# Binder contacts on an archaeal thioredoxin-like fold protein

## The target surface and the starting design

The surface at issue is a sheet edge with its neighbouring loops. Two stretches of strand supply most of it, a tight turn joins them, and a third strand, a few loop residues and part of a helix complete the patch. Much of it is nonpolar, with charged groups towards the rim. It belongs to a thioredoxin-like fold domain-containing protein from Archaea, and the binder is a single small protein of 94 residues.

Target sequence: MPPTEIKLVKELGYERIECTCGMAVLSKDPTPEITATVKKIAVEEGAKFSIIDTSVHPEVIKKYNIRELPAVIIGKNTYSIDENILRSAIRKEKA

Starting binder sequence: SRRYFIMVFSYLLRVADALGDKVEMLDRERYERDMREIRRLLRRSERALKRGSPSAKRLLRRAIDSIEDLVRKIKREFGPDIPIFFQVNNFDNQ

Predicted complex (target, then binder):
Amino acid sequence: MPPTEIKLVKELGYERIECTCGMAVLSKDPTPEITATVKKIAVEEGAKFSIIDTSVHPEVIKKYNIRELPAVIIGKNTYSIDENILRSAIRKEKA
Amino acid sequence: SRRYFIMVFSYLLRVADALGDKVEMLDRERYERDMREIRRLLRRSERALKRGSPSAKRLLRRAIDSIEDLVRKIKREFGPDIPIFFQVNNFDNQ
Repeated sequence: MPPTEIKLVKELGYERIECTCGMAVLSKDPTPEITATVKKIAVEEGAKFSIIDTSVHPEVIKKYNIRELPAVIIGKNTYSIDENILRSAIRKEKA
Repeated sequence: SRRYFIMVFSYLLRVADALGDKVEMLDRERYERDMREIRRLLRRSERALKRGSPSAKRLLRRAIDSIEDLVRKIKREFGPDIPIFFQVNNFDNQ
């Protein structure tokens, strides 16, 4: 049976790193505390964690009827960031 | 010059830290080996710079190549639209 997934959906920013010797641009997580919280829940509940950046995948908002970001997808359902709700949803999906 | 290579080292450290965060966000296990090699090369580069060793340029070149390889791998696996860009200017001419 494939592992239960928990997907954090959020819009990422960009980090620009400059010097006279070069430049780099990378995605930057504007809310790392939220990411850490959801990732901790995923580890503790035995679920696979991933992030969906809506700047790259805006179609996810319509596909899952997401009203506000950040949101969490578990199975076919979408949740707000609430620790008890997320743990319950993961356990239900695993069963 | 040594001053230039110290600048490159500092820049690469910042890039590696940001790249580590990106990799963690995407798929840590998939890129763990790549990140470990980059960090290893940067540690060796730092030691070479502190000693004034001529190997510093070679080690920094390898670190740059490893970062470029990882960026290409991420773009290949997650698509060309992923917001990741990395460049070092004039390294070989220094």

The structures here come from a prediction model, and so do the effects on binding; they are best read as reasonable guesses, since nothing has been measured.

In the starting design, two parts of the binder do most of the work. Helix 1 lays Tyr4, Val8, Tyr11, Val15, Leu19 and Met25 over the target, from the turn at Cys21 to Leu12 and Ile51. Near the other end of the chain, strand 1 runs beside the target's strand and forms backbone hydrogen bonds from Phe85 to Val25, from Gln87 to Met23 and from Asn89 to Cys21. Each step below is compared with the working design, which is replaced only when a variant is predicted to be better.

## Strand 1 and the centre of helix 1

The first step takes isoleucine 84 to methionine. Ile84 sits in the binder's strand 1, against the target's Leu26. Owing to this mutation, the complex is predicted to stay about as strong as before, and the working design is kept. Met84 makes only light contact with the target's Val25, Leu26 and Ser27, while the binder's Met25 trades Leu12 and Ile51 for Pro32. One nonpolar side chain replaces another here, which probably explains the small effect.

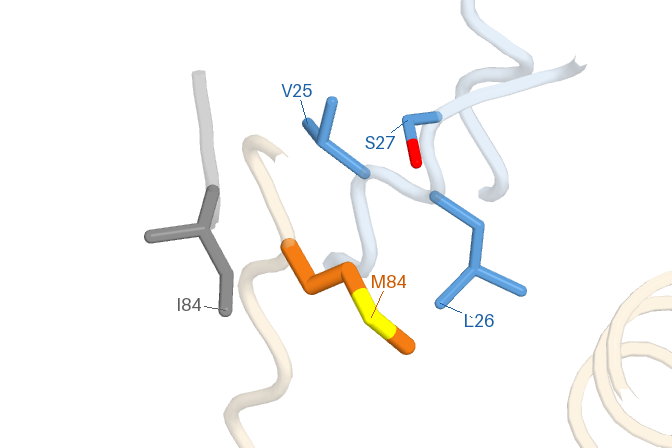
Isoleucine 84 to methionine, with the old side chain in gray, the new one in orange and the target's Val25, Leu26 and Ser27 in blue. Only one of the repeated predictions is pictured each time, with dashes for its possible hydrogen bonds; the text follows the consensus of the predictions, so the two can differ.

The next step pairs tyrosine 11 to asparagine with glutamate 24 to leucine, both in helix 1. Tyr11 lies across the target's Ile17, Cys19, Cys21, Gly22 and Met23, and its side chain hydrogen-bonds to the backbone of Met23. Glu24 forms a salt bridge with the target's Lys39. In terms of binding the target, the pair presumably makes the binder far inferior to the working design, which stays. The model offers no placement it trusts, so new contacts cannot be read. A small polar side chain probably fills the nonpolar patch poorly, but the lost salt bridge could matter too, and the step does not separate them.

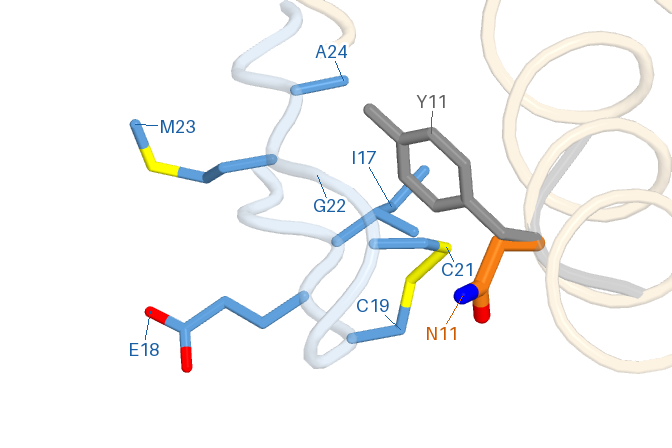
Tyrosine 11 to asparagine, laid onto the earlier design's pose, with the target's Ile17, Glu18, Cys19, Cys21, Gly22, Met23 and Ala24.

Position 11 changes again, with tyrosine 11 to glutamate, alongside valine 88 to isoleucine in strand 1. Tyr11 has the contacts just described; Val88 only grazes the target's Cys21 and Gly22. Were the binder to take on both mutations, the predicted result would be a large loss of binding, so neither is carried forward. Again no dependable pose emerges. A negative charge among mostly nonpolar target residues is a likely cause, though the change at 88 came with it.

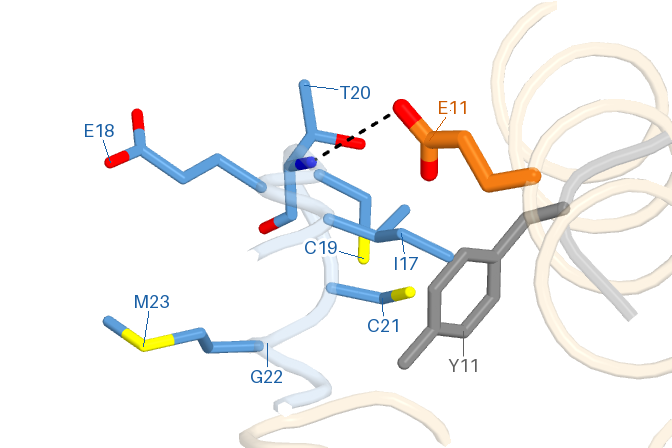
Tyrosine 11 to glutamate, with the target's Ile17, Glu18, Cys19, Thr20, Cys21, Gly22 and Met23.

Phenylalanine 86 to asparagine is tried alone. Phe86 is in strand 1 and lightly touches the target's Met23 and Ala24. With this mutation in place, the target is predicted to be engaged worse than by the working design, which remains unchanged. The new side chain cannot be placed with confidence. Exchanging a large aromatic for a polar amide removes nonpolar surface, but so slight a contact hardly accounts for the whole effect.

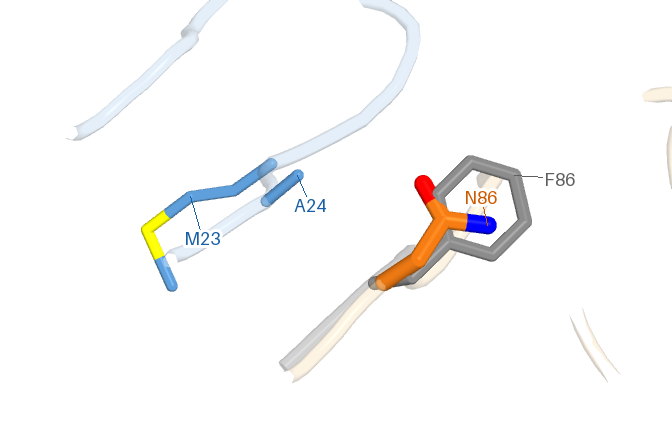
Phenylalanine 86 to asparagine, with the target's Met23 and Ala24.

Valine 88 to leucine returns to the residue that brushes the target's Cys21 and Gly22, this time by itself. Here is what it is predicted to do to this binder: it leaves affinity about the same, and the working design stands. Leu88 now rests against Cys21. The side chain is larger but still nonpolar, so the position probably has some room for it, without a visible gain.

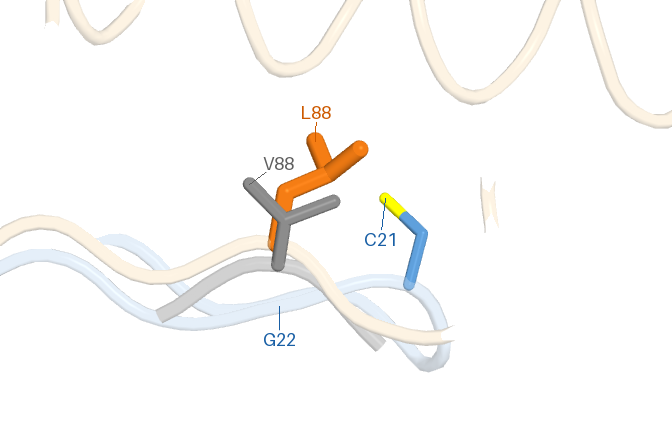
Valine 88 to leucine, with the target's Cys21 and Gly22.

## The start of strand 1 and the length of helix 1

Proline 83 to arginine changes the start of strand 1, where Pro83 leans on the target's Tyr14. Owing to this mutation, the complex is predicted to strengthen plainly, and Arg83 becomes part of the working design. Arg83 still covers Tyr14, and its backbone now hydrogen-bonds to the target's Ser27. Elsewhere, the backbones of the binder's Met25 and Pro80 gain hydrogen bonds to Lys39 and His57 of the target, and Lys22 settles on Leu26. Proline is poorly suited to backbone hydrogen bonding, so its removal may be part of the reason.

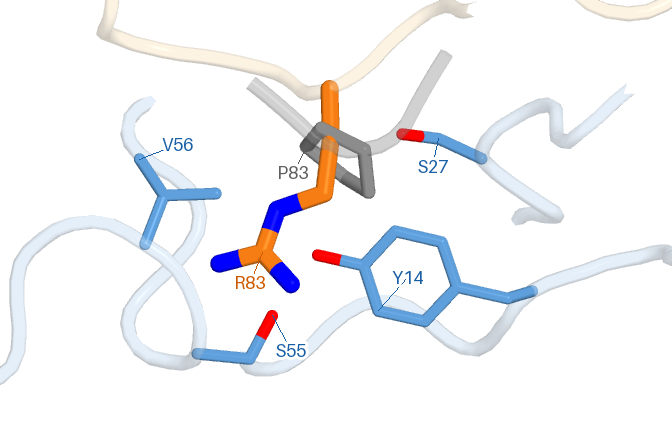
Proline 83 to arginine, with the target's Tyr14, Ser27, Ser55 and Val56.

The following step joins tyrosine 11 to phenylalanine with glycine 52 to arginine. Tyr11 still has its five target neighbours and its hydrogen bond to the backbone of Met23; Gly52, in a loop, has no steady contact with the target. In terms of binding the target, the pair presumably makes the binder about on par with the working design, which is retained. Phe11 keeps all five neighbours but not the hydrogen bond, Arg52 reaches nothing steadily, and the binder's Val15 gains contact with the target's Ala24. The preserved aromatic ring probably makes up for the missing hydroxyl.

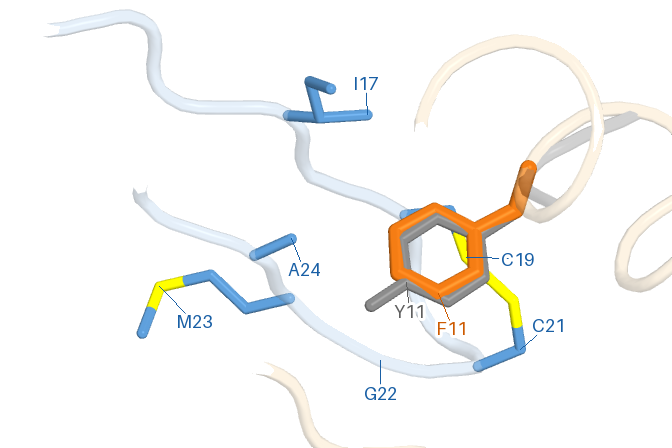
Tyrosine 11 to phenylalanine, with the target's Ile17, Cys19, Cys21, Gly22, Met23 and Ala24.

Tyrosine 11 to phenylalanine is then made alone, on the same working design and from the same starting contacts. Were the binder to take on this mutation, the predicted result would be almost no change in binding, and Tyr11 remains. Phe11 again covers the same five residues, and Val15 again meets Ala24. Against that, the binder's Arg14 loses its hydrogen bond to the backbone of Glu18, and Arg83 moves off Tyr14. The hydroxyl of Tyr11 therefore seems dispensable.

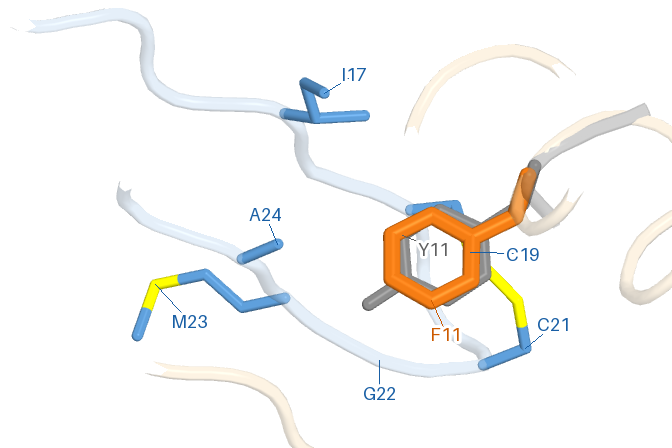
Tyrosine 11 to phenylalanine as a single mutation, with the target's Ile17, Cys19, Cys21, Gly22, Met23 and Ala24.

The same change at 11 now comes with lysine 22 to proline, further along helix 1. Lys22 lies on the target's Leu26 and hydrogen-bonds to Ser27; Tyr11 has its usual contacts. With both mutations in place, the target is predicted to be engaged far better than by the working design, and both are carried forward. Phe11 keeps its neighbours, whereas Pro22 merely skims Ser27, and Arg14 again loses its bond to Glu18. Since phenylalanine alone changes little, the gain points to proline 22, at least when Phe11 is present. The contacts do not explain it: on paper, proline touches less than lysine did.

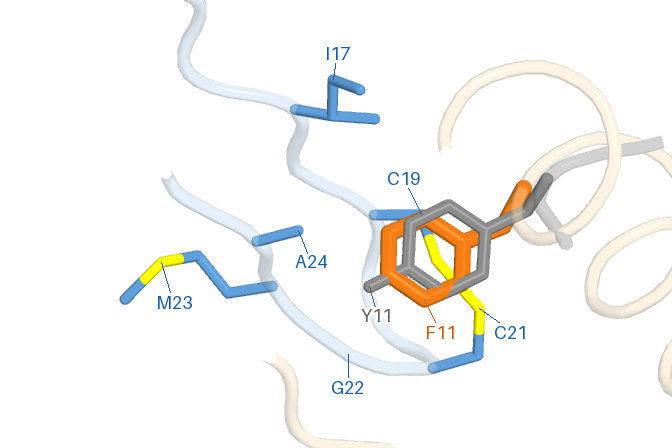
Tyrosine 11 to phenylalanine in the variant that also carries proline 22, with the target's Ile17, Cys19, Cys21, Gly22, Met23 and Ala24.

## Helix 3 and the rim around Ile51 and His57

Proline 22 to leucine is combined with phenylalanine 78 to tryptophan. Pro22 skims the target's Ser27, and Phe78, in helix 3, lightly touches Phe49. Here is what the pair is predicted to do to this binder: it keeps affinity nearly unchanged, so Pro22 and Phe78 both stay. Leu22 rests on Ser27 and Trp78 on Ser50 and Ile51, but the binder's Asp81 loses its contacts with Ile52 and His57. The larger side chains may gain about as much as is lost nearby.

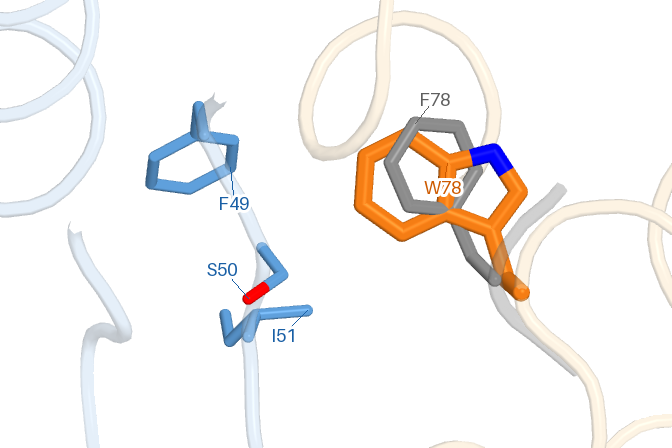
Phenylalanine 78 to tryptophan, with the target's Phe49, Ser50 and Ile51.

Two helix 3 residues change next: serine 66 to arginine and phenylalanine 78 to histidine. Ser66 has no steady contact with the target, and Phe78 has only its light touch on Phe49. Owing to these mutations, the complex is predicted to strengthen plainly, and both enter the working design. Neither Arg66 nor His78 has a steady target contact, so the interface does not explain the gain, and nothing here divides the credit between them.

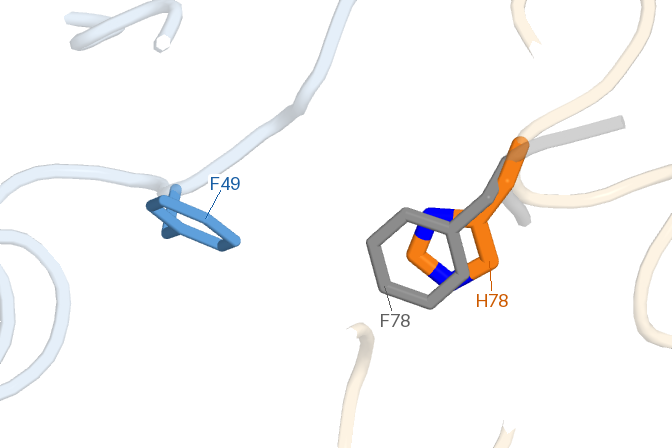
Phenylalanine 78 to histidine, with the target's Phe49.

Leucine 26 to methionine, at the end of helix 1, is paired with arginine 83 to leucine. Leu26 hydrogen-bonds through its backbone to the target's Lys39. Arg83 covers Tyr14 and Val25, and its backbone bonds to Ser27. In terms of binding the target, the pair presumably makes the binder inferior to the working design, which is kept. Met26 lies on Ile51 instead, and Leu83 retains Val25 and the Ser27 bonds but leaves Tyr14. The binder's Met25 loses its backbone bond to Lys39, and Asp81 loses His57. The shorter, uncharged side chain at 83 may reach less of the target, but the two mutations cannot be separated.

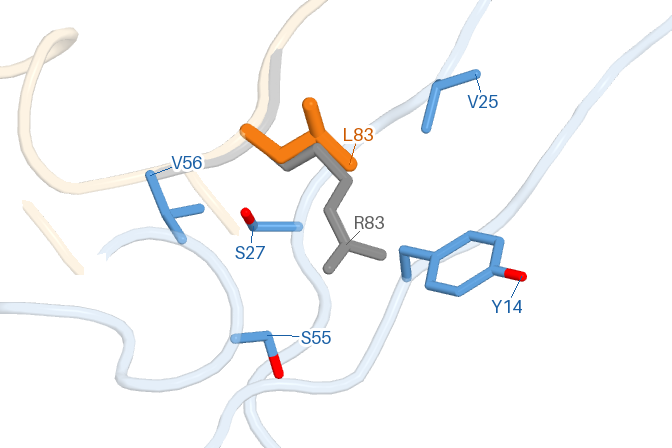
Arginine 83 to leucine, with the target's Tyr14, Val25, Ser27, Ser55 and Val56.

## The contact face of helix 1 and its neighbours

Valine 15 to threonine and aspartate 21 to leucine both fall on helix 1. Val15 rests on the target's Ile17 and Ala24. Asp21 lies against Lys28, and its side chain hydrogen-bonds to the backbone of Asp29. Were the binder to take on both, the predicted result would be a large loss of binding, and the working design is unaltered. No reliable pose is available. Losing the negative charge beside Lys28 is a plausible cause, but the more polar side chain at 15 may contribute.

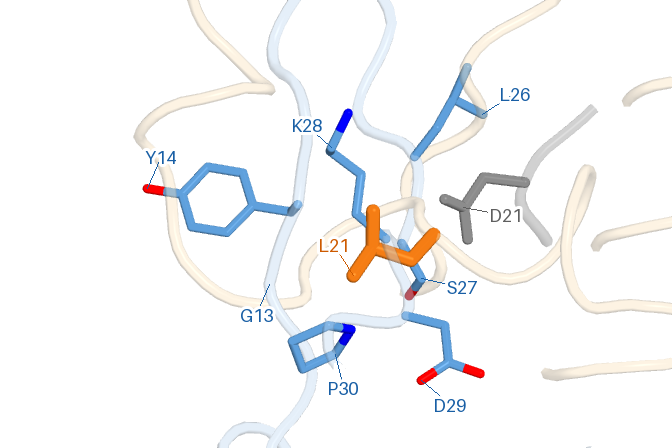
Aspartate 21 to leucine, laid onto the earlier design's pose, with the target's Gly13, Tyr14, Leu26, Ser27, Lys28, Asp29 and Pro30.

Valine 8 to serine is made together with isoleucine 82 to leucine. Val8, in helix 1, sits on the target's Cys21; Ile82, in the loop before strand 1, brushes Leu12, Ser27, Ile51, Asp53 and Val56. With the two in place, the target is predicted to be engaged far worse than by the working design, so both are dropped. The model commits to no clear arrangement. Serine is smaller and more polar than valine, which may weaken the cover over Cys21, though the share due to position 82 is unknown.

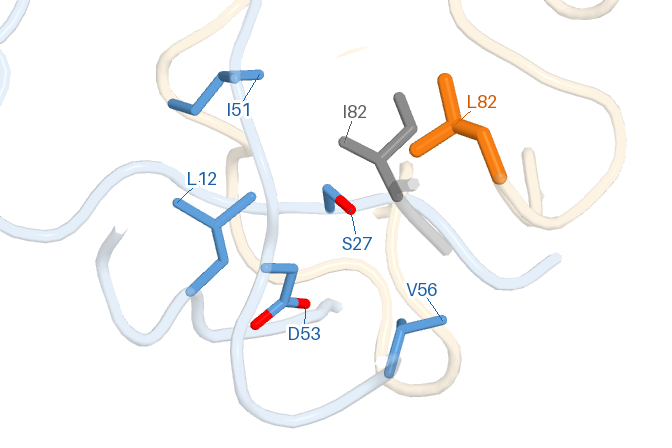
Isoleucine 82 to leucine, laid onto the earlier design's pose, with the target's Leu12, Ser27, Ile51, Asp53 and Val56.

Arginine 14 to methionine accompanies asparagine 89 to phenylalanine. Arg14, in helix 1, lies along the target's Ile17. Asn89, in strand 1, rests on Cys21 and pairs with it backbone to backbone. Here is what the two are predicted to do to this binder: they lower affinity greatly, and neither is kept. The contacts that follow are too uncertain to describe. Phenylalanine is much bulkier than asparagine and may crowd the turn at Cys21, but the loss of arginine's charge is an equally open explanation.

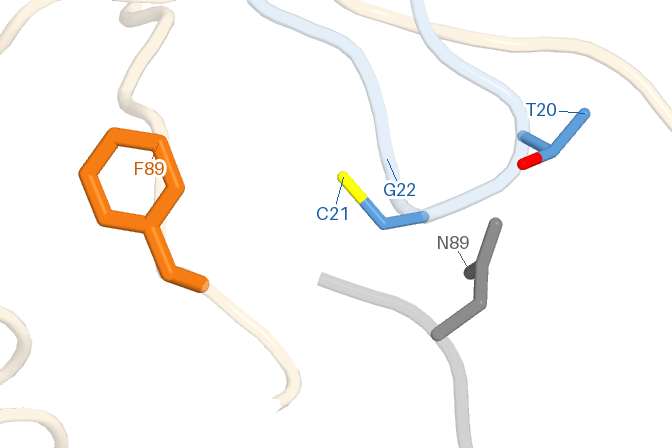
Asparagine 89 to phenylalanine, laid onto the earlier design's pose, with the target's Thr20, Cys21 and Gly22.

Valine 8 to serine appears again, now with aspartate 27 to valine. Val8 covers the target's Cys21 as before, and Asp27, in the loop after helix 1, makes slight contact with Lys39. Owing to these mutations, the complex is predicted to weaken greatly, and the working design holds. Once more there is no trustworthy pose. Serine 8 is common to two large predicted losses with different partners, which makes it a suspect; without a test of serine alone, it is no more than that.

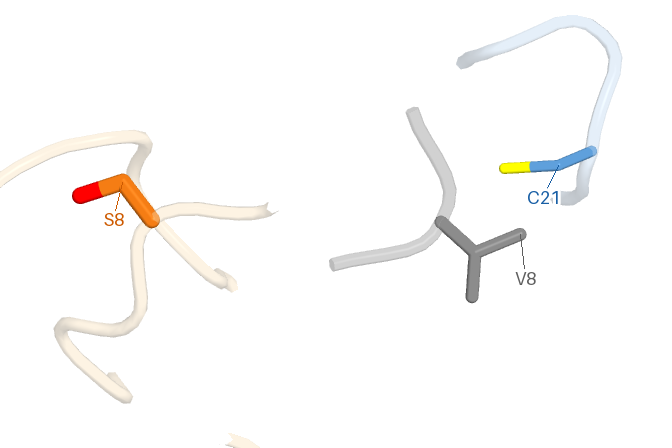
Valine 8 to serine, laid onto the earlier design's pose, with the target's Cys21.

## The edge strand and the two ends of the Cys21 patch

Phenylalanine 85 to glutamine is a single mutation in strand 1. Phe85 lies on the target's Met23 and pairs with Val25 through its backbone. In terms of binding the target, it presumably makes the binder roughly on par with the working design, which keeps Phe85. Gln85 retains the backbone pairing but leaves Met23, and the binder's Gln87 moves onto Met23 instead. That substitution by a neighbour probably softens the loss of the aromatic ring.

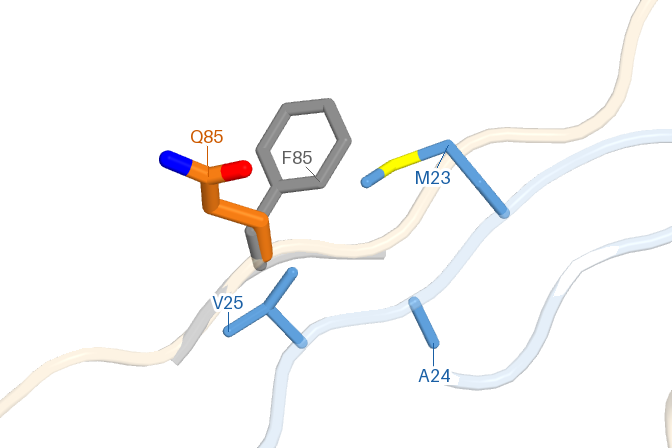
Phenylalanine 85 to glutamine, with the target's Met23, Ala24 and Val25.

Phenylalanine 11 to leucine and valine 15 to aspartate change neighbouring contacts on helix 1. Phe11 covers the target's Ile17, Cys19, Cys21, Gly22 and Met23, while Val15 lies on Ile17 and Ala24. Were the binder to take on both, the predicted result would be a large loss of binding, and neither is adopted. No confident placement is found. A charged aspartate facing Ile17 and Ala24 is a likely problem, but the loss of the ring at 11 could also count.

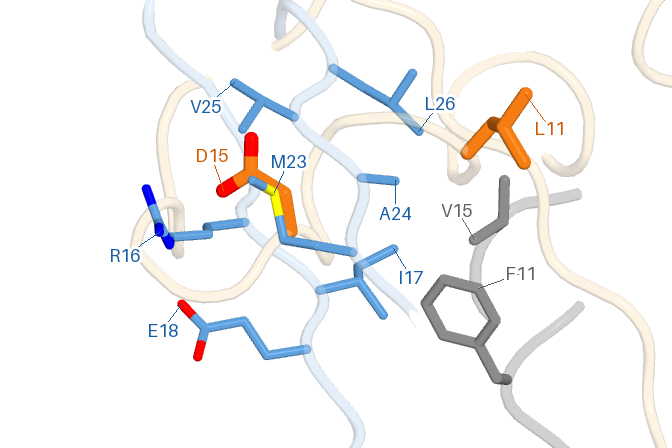
Phenylalanine 11 to leucine and valine 15 to aspartate, laid onto the earlier design's pose, with the target's Arg16, Ile17, Glu18, Met23, Ala24, Val25 and Leu26.

Tyrosine 4 to phenylalanine, near the start of helix 1, is joined by valine 88 to alanine in strand 1. Tyr4 rests on the target's Cys21, and Val88 brushes Cys21 and Gly22. With both in place, the target is predicted to be engaged about as well as by the working design, so Tyr4 and Val88 stay. Phe4 and Ala88 keep the old contacts. The binder's Arg83 adds a salt bridge with Asp53 and contact with Val56, and Asn89 bonds to the backbone of Thr20, yet these additions bring no clear predicted gain. The kept aromatic ring at 4 probably helps to hold things level.

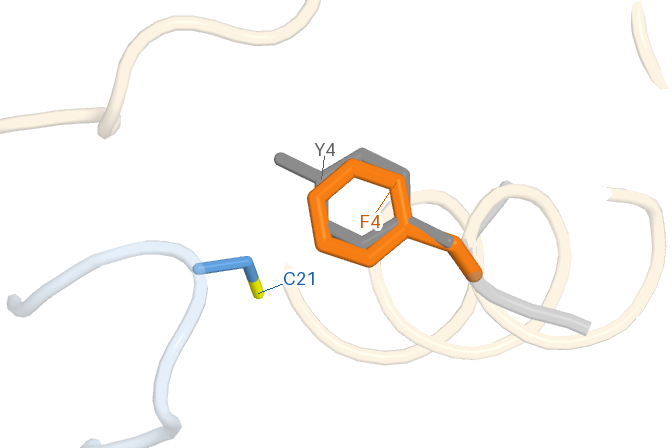
Tyrosine 4 to phenylalanine, with the target's Cys21.

## The final design

The best design overall carries five changes from the start: phenylalanine 11, proline 22, arginine 66, histidine 78 and arginine 83. It is predicted to bind far better than the starting design, and its modelled interface is confident.

Final binder sequence: SRRYFIMVFSFLLRVADALGDPVEMLDRERYERDMREIRRLLRRSERALKRGSPSAKRLLRRAIDRIEDLVRKIKREHGPDIRIFFQVNNFDNQ

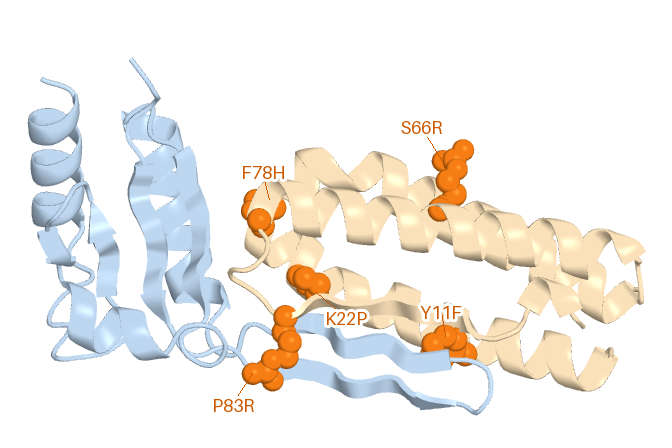
The whole final complex, with the target in pale blue, the binder in pale orange and the side chains that differ from the start as orange spheres.

## What this target wants from a binder

The predictions favor a nonpolar helix face over the target's Ile17, Cys19, Cys21, Met23 and Ala24. Binder position 11 is its centre and suits an aromatic side chain: tyrosine and phenylalanine are nearly equal, while asparagine, glutamate and leucine all appear in variants with large predicted losses, each alongside a second mutation. Valine is the safer choice at 8 and 15, where serine, threonine and aspartate are all suspect but never tested alone. At position 4, either aromatic seems acceptable.

Charge belongs at the rim. Aspartate 21 beside the target's Lys28 and glutamate 24 near Lys39 are worth keeping, though each was changed only in company. At 83, arginine is predicted to be better than proline, a clean single comparison; leucine there looks worse, but only together with a change at 26.

Strand 1 should keep its backbone pairing with Cys21, Met23, Val25 and Ser27. Its side chains differ in tolerance. Position 84 accepts isoleucine or methionine, and 85 accepts phenylalanine or glutamine. Position 88 takes valine or leucine, and apparently alanine, whereas phenylalanine 86 should not become asparagine. A bulky aromatic at 89 is best avoided until it is tested by itself.

Finally, some predicted gains lie outside what contacts can teach. Proline 22 is favored over lysine when phenylalanine 11 is present, and arginine 66 with histidine 78 helps as a pair, yet none of these adds a firm contact with the target. They are worth keeping, with their cause left open.